# Design review: an antibody Fv against the YdaS antitoxin

The target is YdaS, the antitoxin of a YdaST toxin-antitoxin system from Hyphomicrobiales.

Target sequence, possibly a single domain: MLRMTRAELHELVWSKPMTEIARLYGVRDQHVAQACDAHEIARPRPGHWQKVEHGKSVETAALDNKNHSPEAIIIIEPAVGRPGRLQWGDEDDAAKRRAA

Starting Fv: VH: EVQLLESGGGLVQPGGSLRLSCAASGFTFSDYAMSWVRQAPGKGLEWVSAISGSGGITYYADSVKGRFTISRDNSKNTLYLQMNSLRAEDTAVYYCVKDLLPVLAYHHVGFASWGRGTTVTVSS VL: QSVLTQPPSVSEAPGQRVTIACSGSSSNIGDGLVSWYQQLPGKAPTLLIYYNDDRASGVSDRFSGSKSGTSASLAISGLQSEDEADYYCAASDFSLREAVFGGGTKVTVL

Modelled complex:
């Protein structure tokens, strides 16, 4: 199971597209989105990553801590039947660059 | 190839300060959490501190909390450790470490790449 | 005072199998993932095993990891003189909010 703080999930979803998060952590992107919604973590709107790709200015939505602590623990279940484990090291970086 | 090169170690008196640096290359620096891990002479490994890929989230071992500050400059591909109020028990080789993941989540997966270390000696 | 407990040393003849135990608790190994590191004399550690049982790139299949309950184990089969090193287990500790290491195990090839 993937466990992180609410602050960590906020940073993660604003650093990478949901599909990449799902691949890296072995989770379903819809479960990541559901966890964000359940813990009041704003998510990038449609078109956000296209703006980033084209070098446009973007704003990260702040983490609203009114109802949830940034230290609250979020648990996301592994994707059932998802193939592969995380790749790492030089080969991981090279594969990422080729895929991009 | 991932390369991590630590610097800034040396001999310092108790109560003194040092700033360690780690120059990173061979990967997209801002995509990965980074850690400092230390090893006292003849002893095992001890995790010291971690910082998320963006630099927005930091963690510290209780033994260094309040005295050490981890930071990063993603425009220079450099990780830092500011060490204040140094004690004899901080004497160690300090390793710069790249994590497998962008944030150091509770499910820490592995310390993927290690530098060669820089030596800090705290002695009267 | 390592959070994770390892035997200080193990030894075996060349070609034999050694295992290294790593004992933790429900707040670390029990709910978490285990990684293993090899440290050759005078060198920095290198990652051997992550995700409990996945070998890092370039690591011989003579190395294998496993986890059961709050304990993990590293096995080295076909022991060779090159395997003489210190070996460390690591995991996250969810109670401490830290990464934690075992105390290390020196492997000696007789």
């Amino acid at each position: 199971m993937l466990r992180m703080t609410r602050a960590e999930l906020h940073e993660l979803v604003w650093s990478k597209p949901m599909t990449e998060i799902a691949r890296l952590y072995g989770v379903r992107d819809q479960h990541v989105a559901q966890a964000c919604d359940a813990h009041e973590i704003a998510r990038p709107r449609p078109g956000h990553w296209q703006k980033v790709e084209h070098g446009k200015s973007v704003e990260t939505a702040a983490l609203d801590n009114k109802n949830h602590s940034p230290e609250a623990i979020i648990i996301i279940e592994p994707a059932v039947g998802r193939p592969g484990r995380l790749q790492w090291g030089d080969e991981d970086d090279a594969a990422k660059r080729r895929a991009a | 190839e991932v390369q991590l090169l630590e610097s800034g170690g040396g001999l310092v008196q108790p109560g003194g300060s040092l700033r360690l640096s780690c120059a990173a290359s061979g990967f997209t620096f801002s995509d990965y959490a980074m850690s400092w891990v230390r090893q006292a002479p003849g002893k095992g490994l001890e995790w010291v501190s971690a910082i998320s890929g963006s630099g927005g989230i930091t963690y510290y071992a209780d033994s260094v909390k309040g005295r050490f500050t981890i930071s990063r400059d993603n425009s220079k591909n450099t990780l830092y450790l500011q060490m204040n109020s140094l004690r004899a028990e901080d004497t160690a080789v300090y390793y710069c470490v790249k994590d497998l993941l962008p944030v150091l989540a509770y499910h820490h997966v592995g310390f993927a790449s290690w530098g060669r270390g820089t030596t800090v000696t705290v002695s009267s | 005072q390592s959070v994770l407990t390892q035997p200080p040393s193990v030894s075996e003849a060349p070609g034999q199998r050694v295992t290294i135990a790593c004992s933790g608790s429900s707040s670390n190994i029990g709910d978490g993932l285990v990684s293993w590191y090899q440290q050759l004399p005078g060198k920095a550690p290198t990652l051997l095993i992550y995700y409990n049982d996945d070998r890092a790139s370039g690591v011989s299949d003579r190395f294998s990891g496993s986890k059961s309950g709050t304990s993990a184990s590293l096995a080295i089969s076909g022991l060779q003189s090159e395997d003489e090193a210190d070996y460390y287990c690591a995991a996250s500790d969810f109670s401490l909010r830290e990464a934690v290491f075992g105390g290390g195990t020196k492997v000696t090839v007789l």

The starting site includes an acidic helical patch at target Glu8 and Glu11, the strand from Arg3 to Thr5, and Lys16, Tyr25, Arg85 and Leu86. Binder residues are always labelled heavy or light, and all others belong to the target. Numbering is sequential along each chain. All structures and binding effects here are computed, and would need testing at the bench.

## Step 1: heavy F27V / light N52K

Neither heavy Phe27 in CDR-H1 nor light Asn52 in CDR-L2 holds a lasting contact with the target. Introducing the pair is predicted to raise binding, and the variant becomes the running best.

The pose shifts, and light Lys52 forms a salt bridge with target Asp93, while heavy Val27 stays out of contact. Light Asp53 also pairs with Arg97, and heavy Pro102 reaches Ser15. The new charge pairs may explain the gain, though neither swap is tested alone.

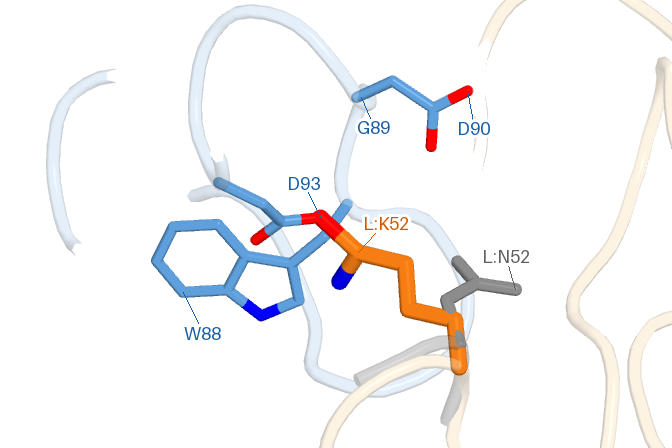
Light N52K near target Trp88, Gly89, Asp90 and Asp93, with the old binder overlaid on the new pose (old side chain gray, new orange, target blue). In every panel, a dashed line is a polar contact in that particular model; some don't hold up in repeat predictions, and the text doesn't count them.

## Step 2: heavy Y106K

Heavy Tyr106 in CDR-H3 lies against target Arg3 and Met4. Basically, Y106K pushes predicted binding sharply downward, and the swap is dropped.

No reliable pose emerges. Lysine probably cannot replace the ring's broad contact with the strand, and it would bring a positive charge close to Arg3.

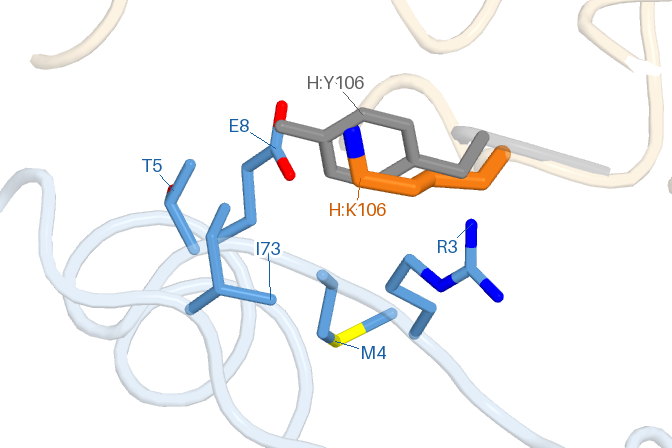
Heavy Y106K overlaid on the earlier pose, near target Arg3, Met4 and Thr5.

## Step 3: heavy S52E

Heavy Ser52 in CDR-H2 hydrogen-bonds to target Glu11. Once glutamate takes its place, the Fv is expected to bind far more loosely, so serine stays.

The variant cannot be placed on the target with confidence. A small hydrogen-bond donor has become a longer acid, which would likely crowd and repel Glu11.

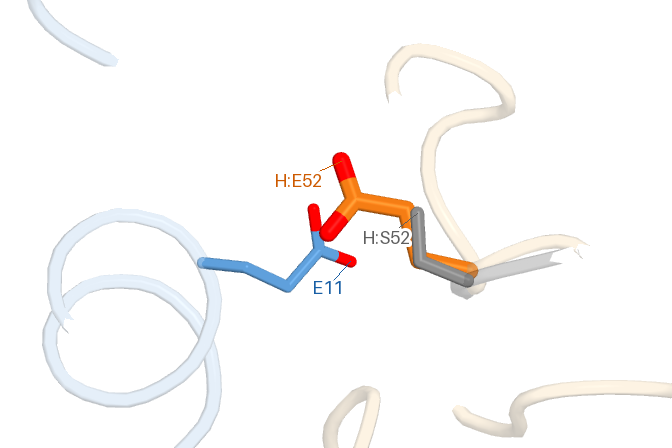
Heavy S52E overlaid on the earlier pose, beside target Glu11.

## Step 4: heavy S54K

Heavy Ser54, also in CDR-H2, bonds to target Glu11 through both backbone and side chain. The S54K variant is predicted to show much stronger binding than the running best, and replaces it.

Heavy Lys54 keeps the backbone bond, lies along Glu11 and Ser15, and hydrogen-bonds to the backbone of Trp14. As the pose shifts, heavy Asp31 gains a salt bridge with Lys16, and Glu11 picks up a backbone bond from heavy Gly56 and contact with heavy Ile57. Packing is lost between heavy Ser52 and Glu11, heavy Pro102 and Ser15, and light Tyr51 and Arg85. Lysine plausibly suits this spot because it reaches the helix backbone and complements the acidic surface.

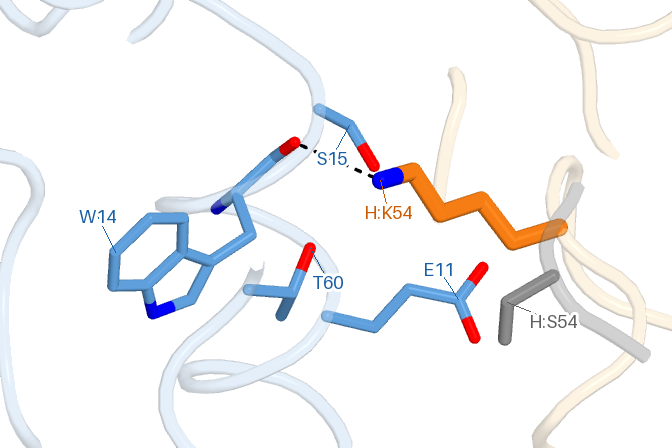
Heavy S54K with target Glu11, Trp14, Ser15 and Thr60.

## Step 5: heavy L104D

Heavy Leu104 in CDR-H3 only grazes target Met4 and Glu8. According to the structural model, L104D greatly decreases binding, and leucine is kept.

The pose moves, leaving heavy Asp104 in faint contact with Glu8 alone. So small a contact change hardly explains the loss, though repulsion from the acidic helix may contribute.

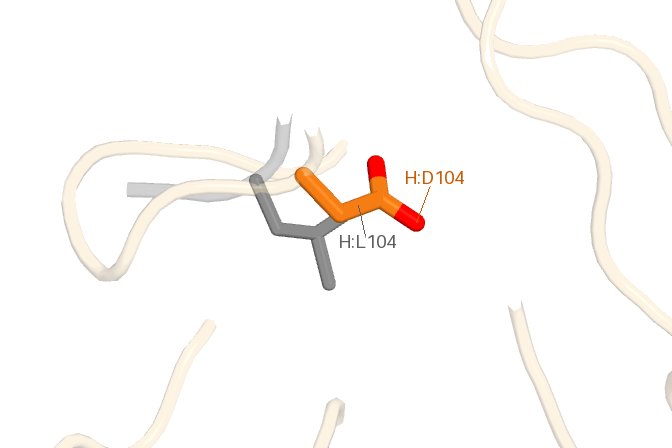
Heavy L104D, with no target residue near enough to be drawn.

## Step 6: heavy H107M / light R55E

Heavy His107 in CDR-H3 nestles against target Leu2, Tyr25 and Trp88, while light Arg55 in CDR-L2 sits near the similarly charged Arg98. Introducing both swaps is predicted to lower binding steeply, and neither is kept.

In a shifted pose, heavy Met107 meets Met1 and Arg3 instead, and light Glu55 forms a salt bridge with Arg85. Heavy Leu101 and light Tyr50 reach Leu86, but heavy Ala105 leaves Tyr25 and light Tyr51 loses its bond to Leu24. The losses around Tyr25 may outweigh the better charge pairing.

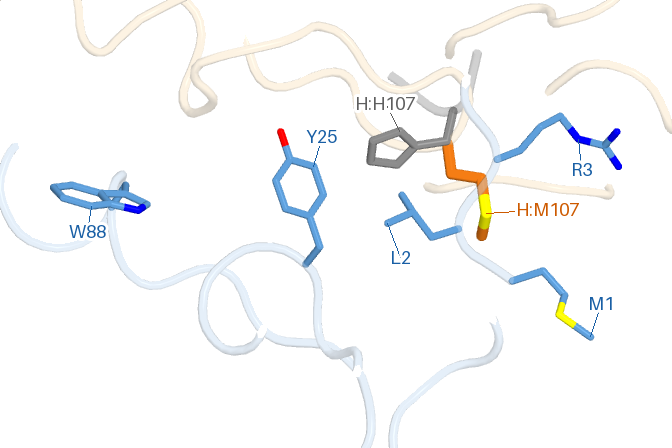
Heavy H107M with target Met1, Leu2, Arg3, Tyr25 and Trp88.

## Step 7: heavy Y59F

Heavy Tyr59 in CDR-H2 rests on target Glu8 and hydrogen-bonds to it. In short, Y59F pushes modelled binding downward, so tyrosine remains.

Heavy Phe59 merely brushes Glu8, and heavy Ile57 loses contact with Glu11. Since the swap removes only the hydroxyl, its hydrogen bond is very likely useful.

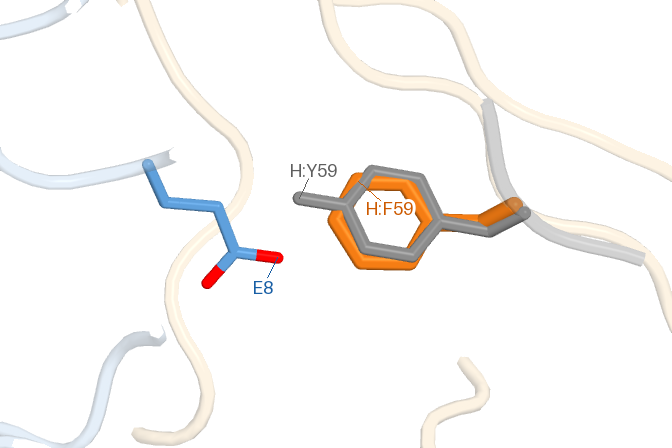
Heavy Y59F beside target Glu8.

## Step 8: heavy K54N / light S57Y

Heavy Lys54 engages target Glu11, Trp14 and Ser15, whereas light Ser57 in CDR-L2 has no stable partner. Once these swaps are made, the Fv is expected to bind much more loosely, and the running best stands.

Heavy Asn54 holds Glu11 but loses Trp14 and Ser15, and light Tyr57 skims Gly89. The shifted pose brings heavy Leu100 and light Tyr50 onto Trp88, while heavy Gly56 and heavy Ile57 release Glu11 and heavy Pro102 leaves Tyr25. Asparagine may lack the necessary reach and charge, though the light-chain swap could share the blame.

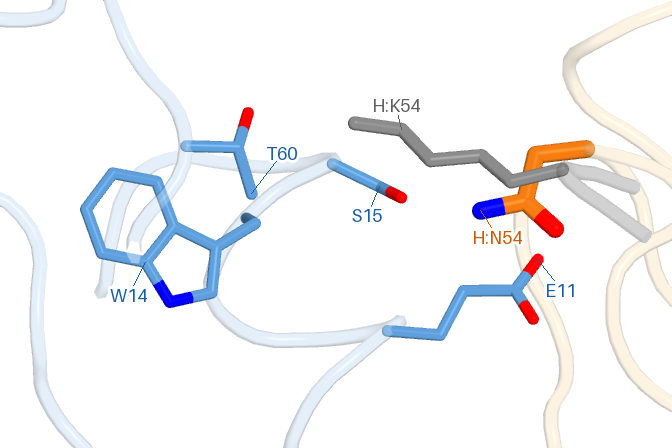
Heavy K54N with target Glu11, Trp14, Ser15 and Thr60.

## Step 9: heavy K54I / heavy H107Y

Heavy Lys54 spans target Glu11, Trp14 and Ser15, and heavy His107 touches Leu2, Tyr25 and Trp88. The variant is predicted to show far weaker binding than the running best, and is set aside.

The pose shifts. Heavy Ile54 retains Glu11 and Ser15 but lacks the bond to Trp14, while heavy Tyr107 retains Leu2 and Trp88 but misses Tyr25. Either loss could account for the result.

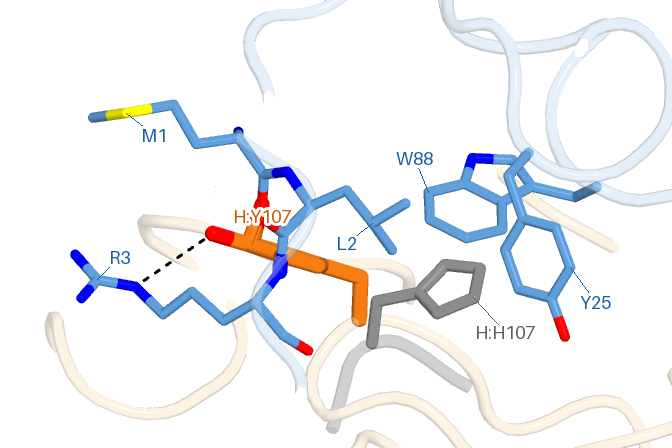
Heavy H107Y with target Met1, Leu2, Arg3, Tyr25 and Trp88.

## Step 10: light Y50P

Light Tyr50, a framework residue next to CDR-L2, has no persistent target contact in the running best. According to the model, Y50P decreases binding, so it is not carried forward.

Light Pro50 makes no lasting contact either. Heavy Leu101 gains Leu86, but light Tyr51 loses its bond to Leu24 and heavy Ala105 leaves Tyr25. The effect is probably indirect, with proline distorting the support for neighbouring loops.

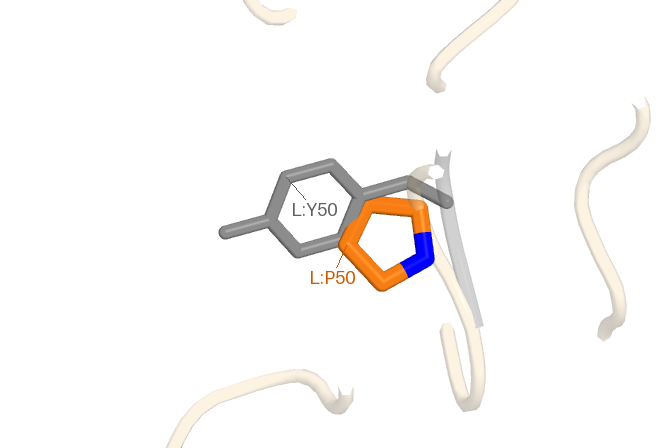
Light Y50P, with the old binder overlaid on the new pose and no target residue close enough to draw.

## Step 11: heavy L101V / heavy H107Q

In CDR-H3, heavy Leu101 covers target Leu24 and Tyr25, and heavy His107 meets Leu2, Tyr25 and Trp88. Introducing the pair is expected to lower binding, and both swaps are dropped.

Heavy Val101 reaches only Tyr25. Heavy Gln107 keeps Leu2 but trades the aromatic partners for Met1 and Arg3, bonding to the latter's backbone. As the pose adjusts, heavy Pro102 moves from Tyr25 to Ser15, heavy Lys54 adds packing on Trp14, and heavy Ile57 leaves Glu11. The new contacts apparently fail to repay the thinner hydrophobic coverage.

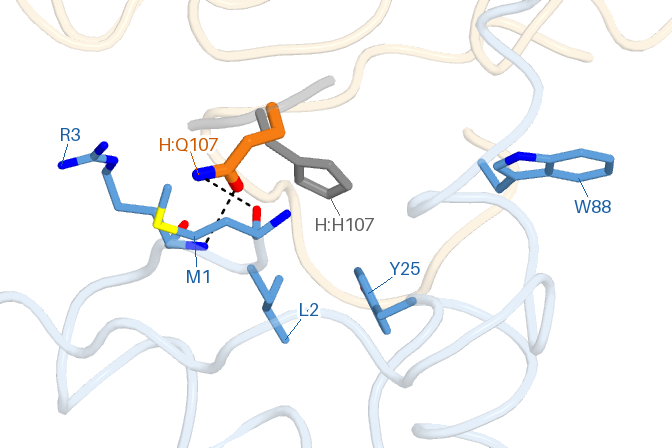
Heavy H107Q with target Met1, Leu2, Arg3, Tyr25 and Trp88.

## Step 12: heavy S52N / light Y51L

Heavy Ser52 hydrogen-bonds to target Glu11, and light Tyr51 in CDR-L2 to the backbone of Leu24. Once both are replaced, the Fv is predicted to bind far more loosely, leaving the running best unchanged.

There is no trustworthy pose to inspect. Leucine cannot make tyrosine's side-chain hydrogen bond, and asparagine may be too bulky beside Glu11, but their effects cannot be separated.

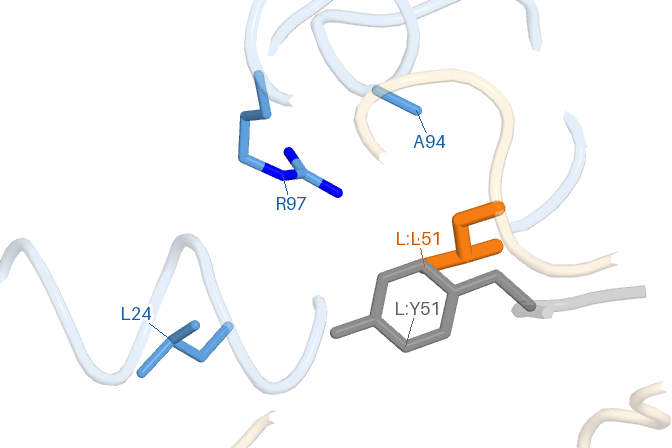
Light Y51L overlaid on the earlier pose, near target Leu24, Ala94 and Arg97.

## Step 13: heavy P102A / light D54E

Heavy Pro102 in CDR-H3 sits against target Lys16 and Tyr25, while light Asp54 in CDR-L2 now has no regular partner. Together, the swaps push computed binding a long way downward, and neither is retained.

Heavy Ala102 only brushes Glu11 and Ser15, and light Glu54 remains unengaged. In the altered pose, light Tyr51 regains Arg85, but heavy Asp31 loses Lys16, heavy Gly56 loses Glu11 and heavy Val103 loses Leu12. Proline's rigidity may hold the loop in a shape that supports those contacts.

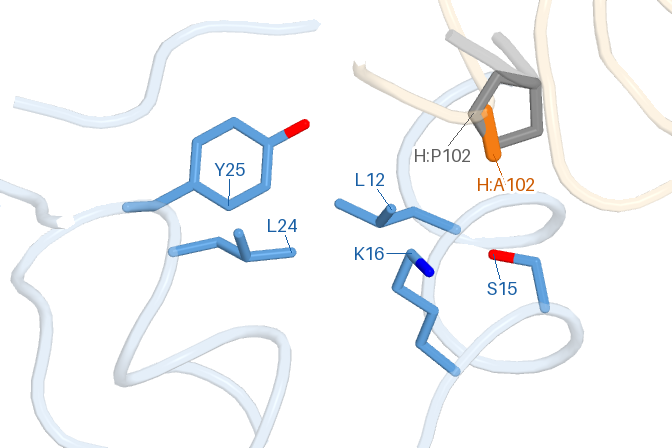
Heavy P102A with target Leu12, Ser15, Lys16, Leu24 and Tyr25.

## Step 14: heavy S52E / light Y51R

Heavy Ser52 and light Tyr51 bond to target Glu11 and the Leu24 backbone, respectively. This variant is expected to show much weaker binding than the running best, and is discarded.

Its placement on the target is uncertain. Heavy S52E behaves this way alone in step 3, so repulsion from Glu11 may be sufficient, and little can be inferred about light Arg51.

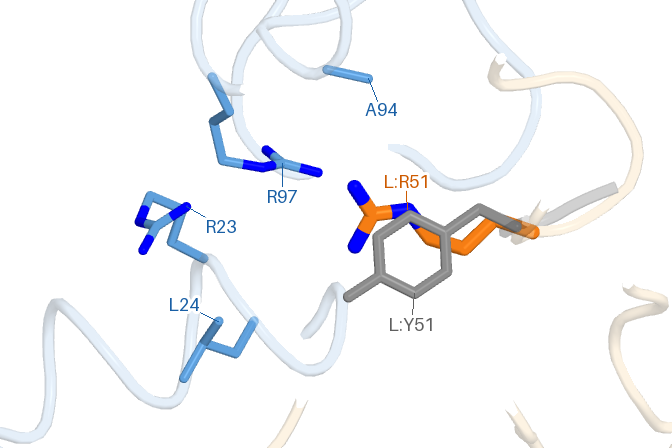
Light Y51R overlaid on the earlier pose, near target Arg23, Leu24, Ala94 and Arg97.

## Step 15: light F94W

Light Phe94 in CDR-L3 leans on target Arg3. According to the structural model, F94W leaves binding about the same, and phenylalanine stays.

Light Trp94 makes the same contact, suggesting that either ring offers the arginine an adequate flat surface.

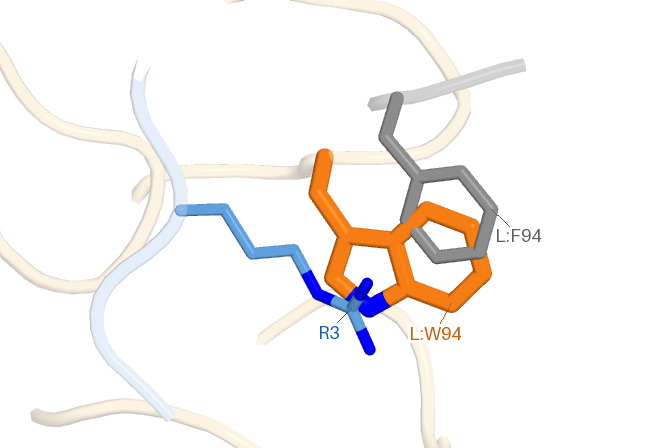
Light F94W beside target Arg3.

## The resulting design and what the target wants

The overall best is the step 4 design, heavy F27V / heavy S54K / light N52K. It is predicted to bind far better than the start, with a confidently modelled interface.

Final Fv: VH: EVQLLESGGGLVQPGGSLRLSCAASGVTFSDYAMSWVRQAPGKGLEWVSAISGKGGITYYADSVKGRFTISRDNSKNTLYLQMNSLRAEDTAVYYCVKDLLPVLAYHHVGFASWGRGTTVTVSS VL: QSVLTQPPSVSEAPGQRVTIACSGSSSNIGDGLVSWYQQLPGKAPTLLIYYKDDRASGVSDRFSGSKSGTSASLAISGLQSEDEADYYCAASDFSLREAVFGGGTKVTVL

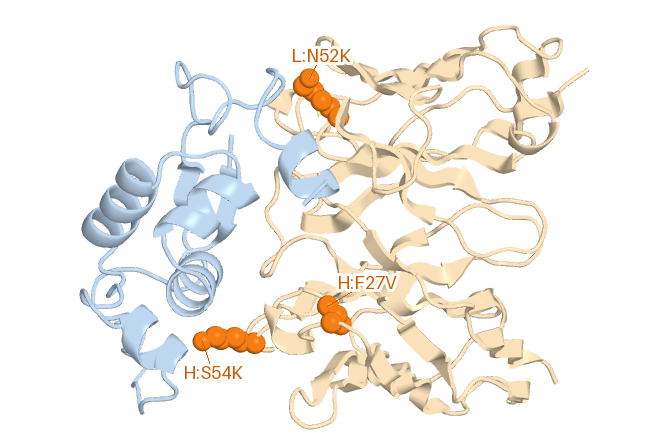
The final complex, with the target pale blue, the binder pale orange and side chains that differ from the start as orange spheres.

At the acidic helix, the predictions favor hydrogen-bond donors: a small serine at heavy 52 for Glu11, a tyrosine at heavy 59 for Glu8, and a long, positive lysine at heavy 54, the only gain traced to a single swap. Heavy Asp31 complements nearby Lys16.

In CDR-H3, they favor keeping aromatic heavy Tyr106 against Arg3 and Met4, and nonpolar heavy Leu104. Heavy Leu101, heavy Pro102 and heavy His107 around Tyr25, and light Tyr51 at Leu24, also look worth keeping, though that evidence comes from paired swaps. Light 94 accepts either aromatic ring tried. Light Lys52 ends up against Gly89, so its earlier salt bridge with Asp93 should not be counted on.

The predictions argue against adding acids near Glu8 or Glu11, placing lysine at heavy 106 or proline at light 50, and giving up packing around Tyr25 for new contacts elsewhere.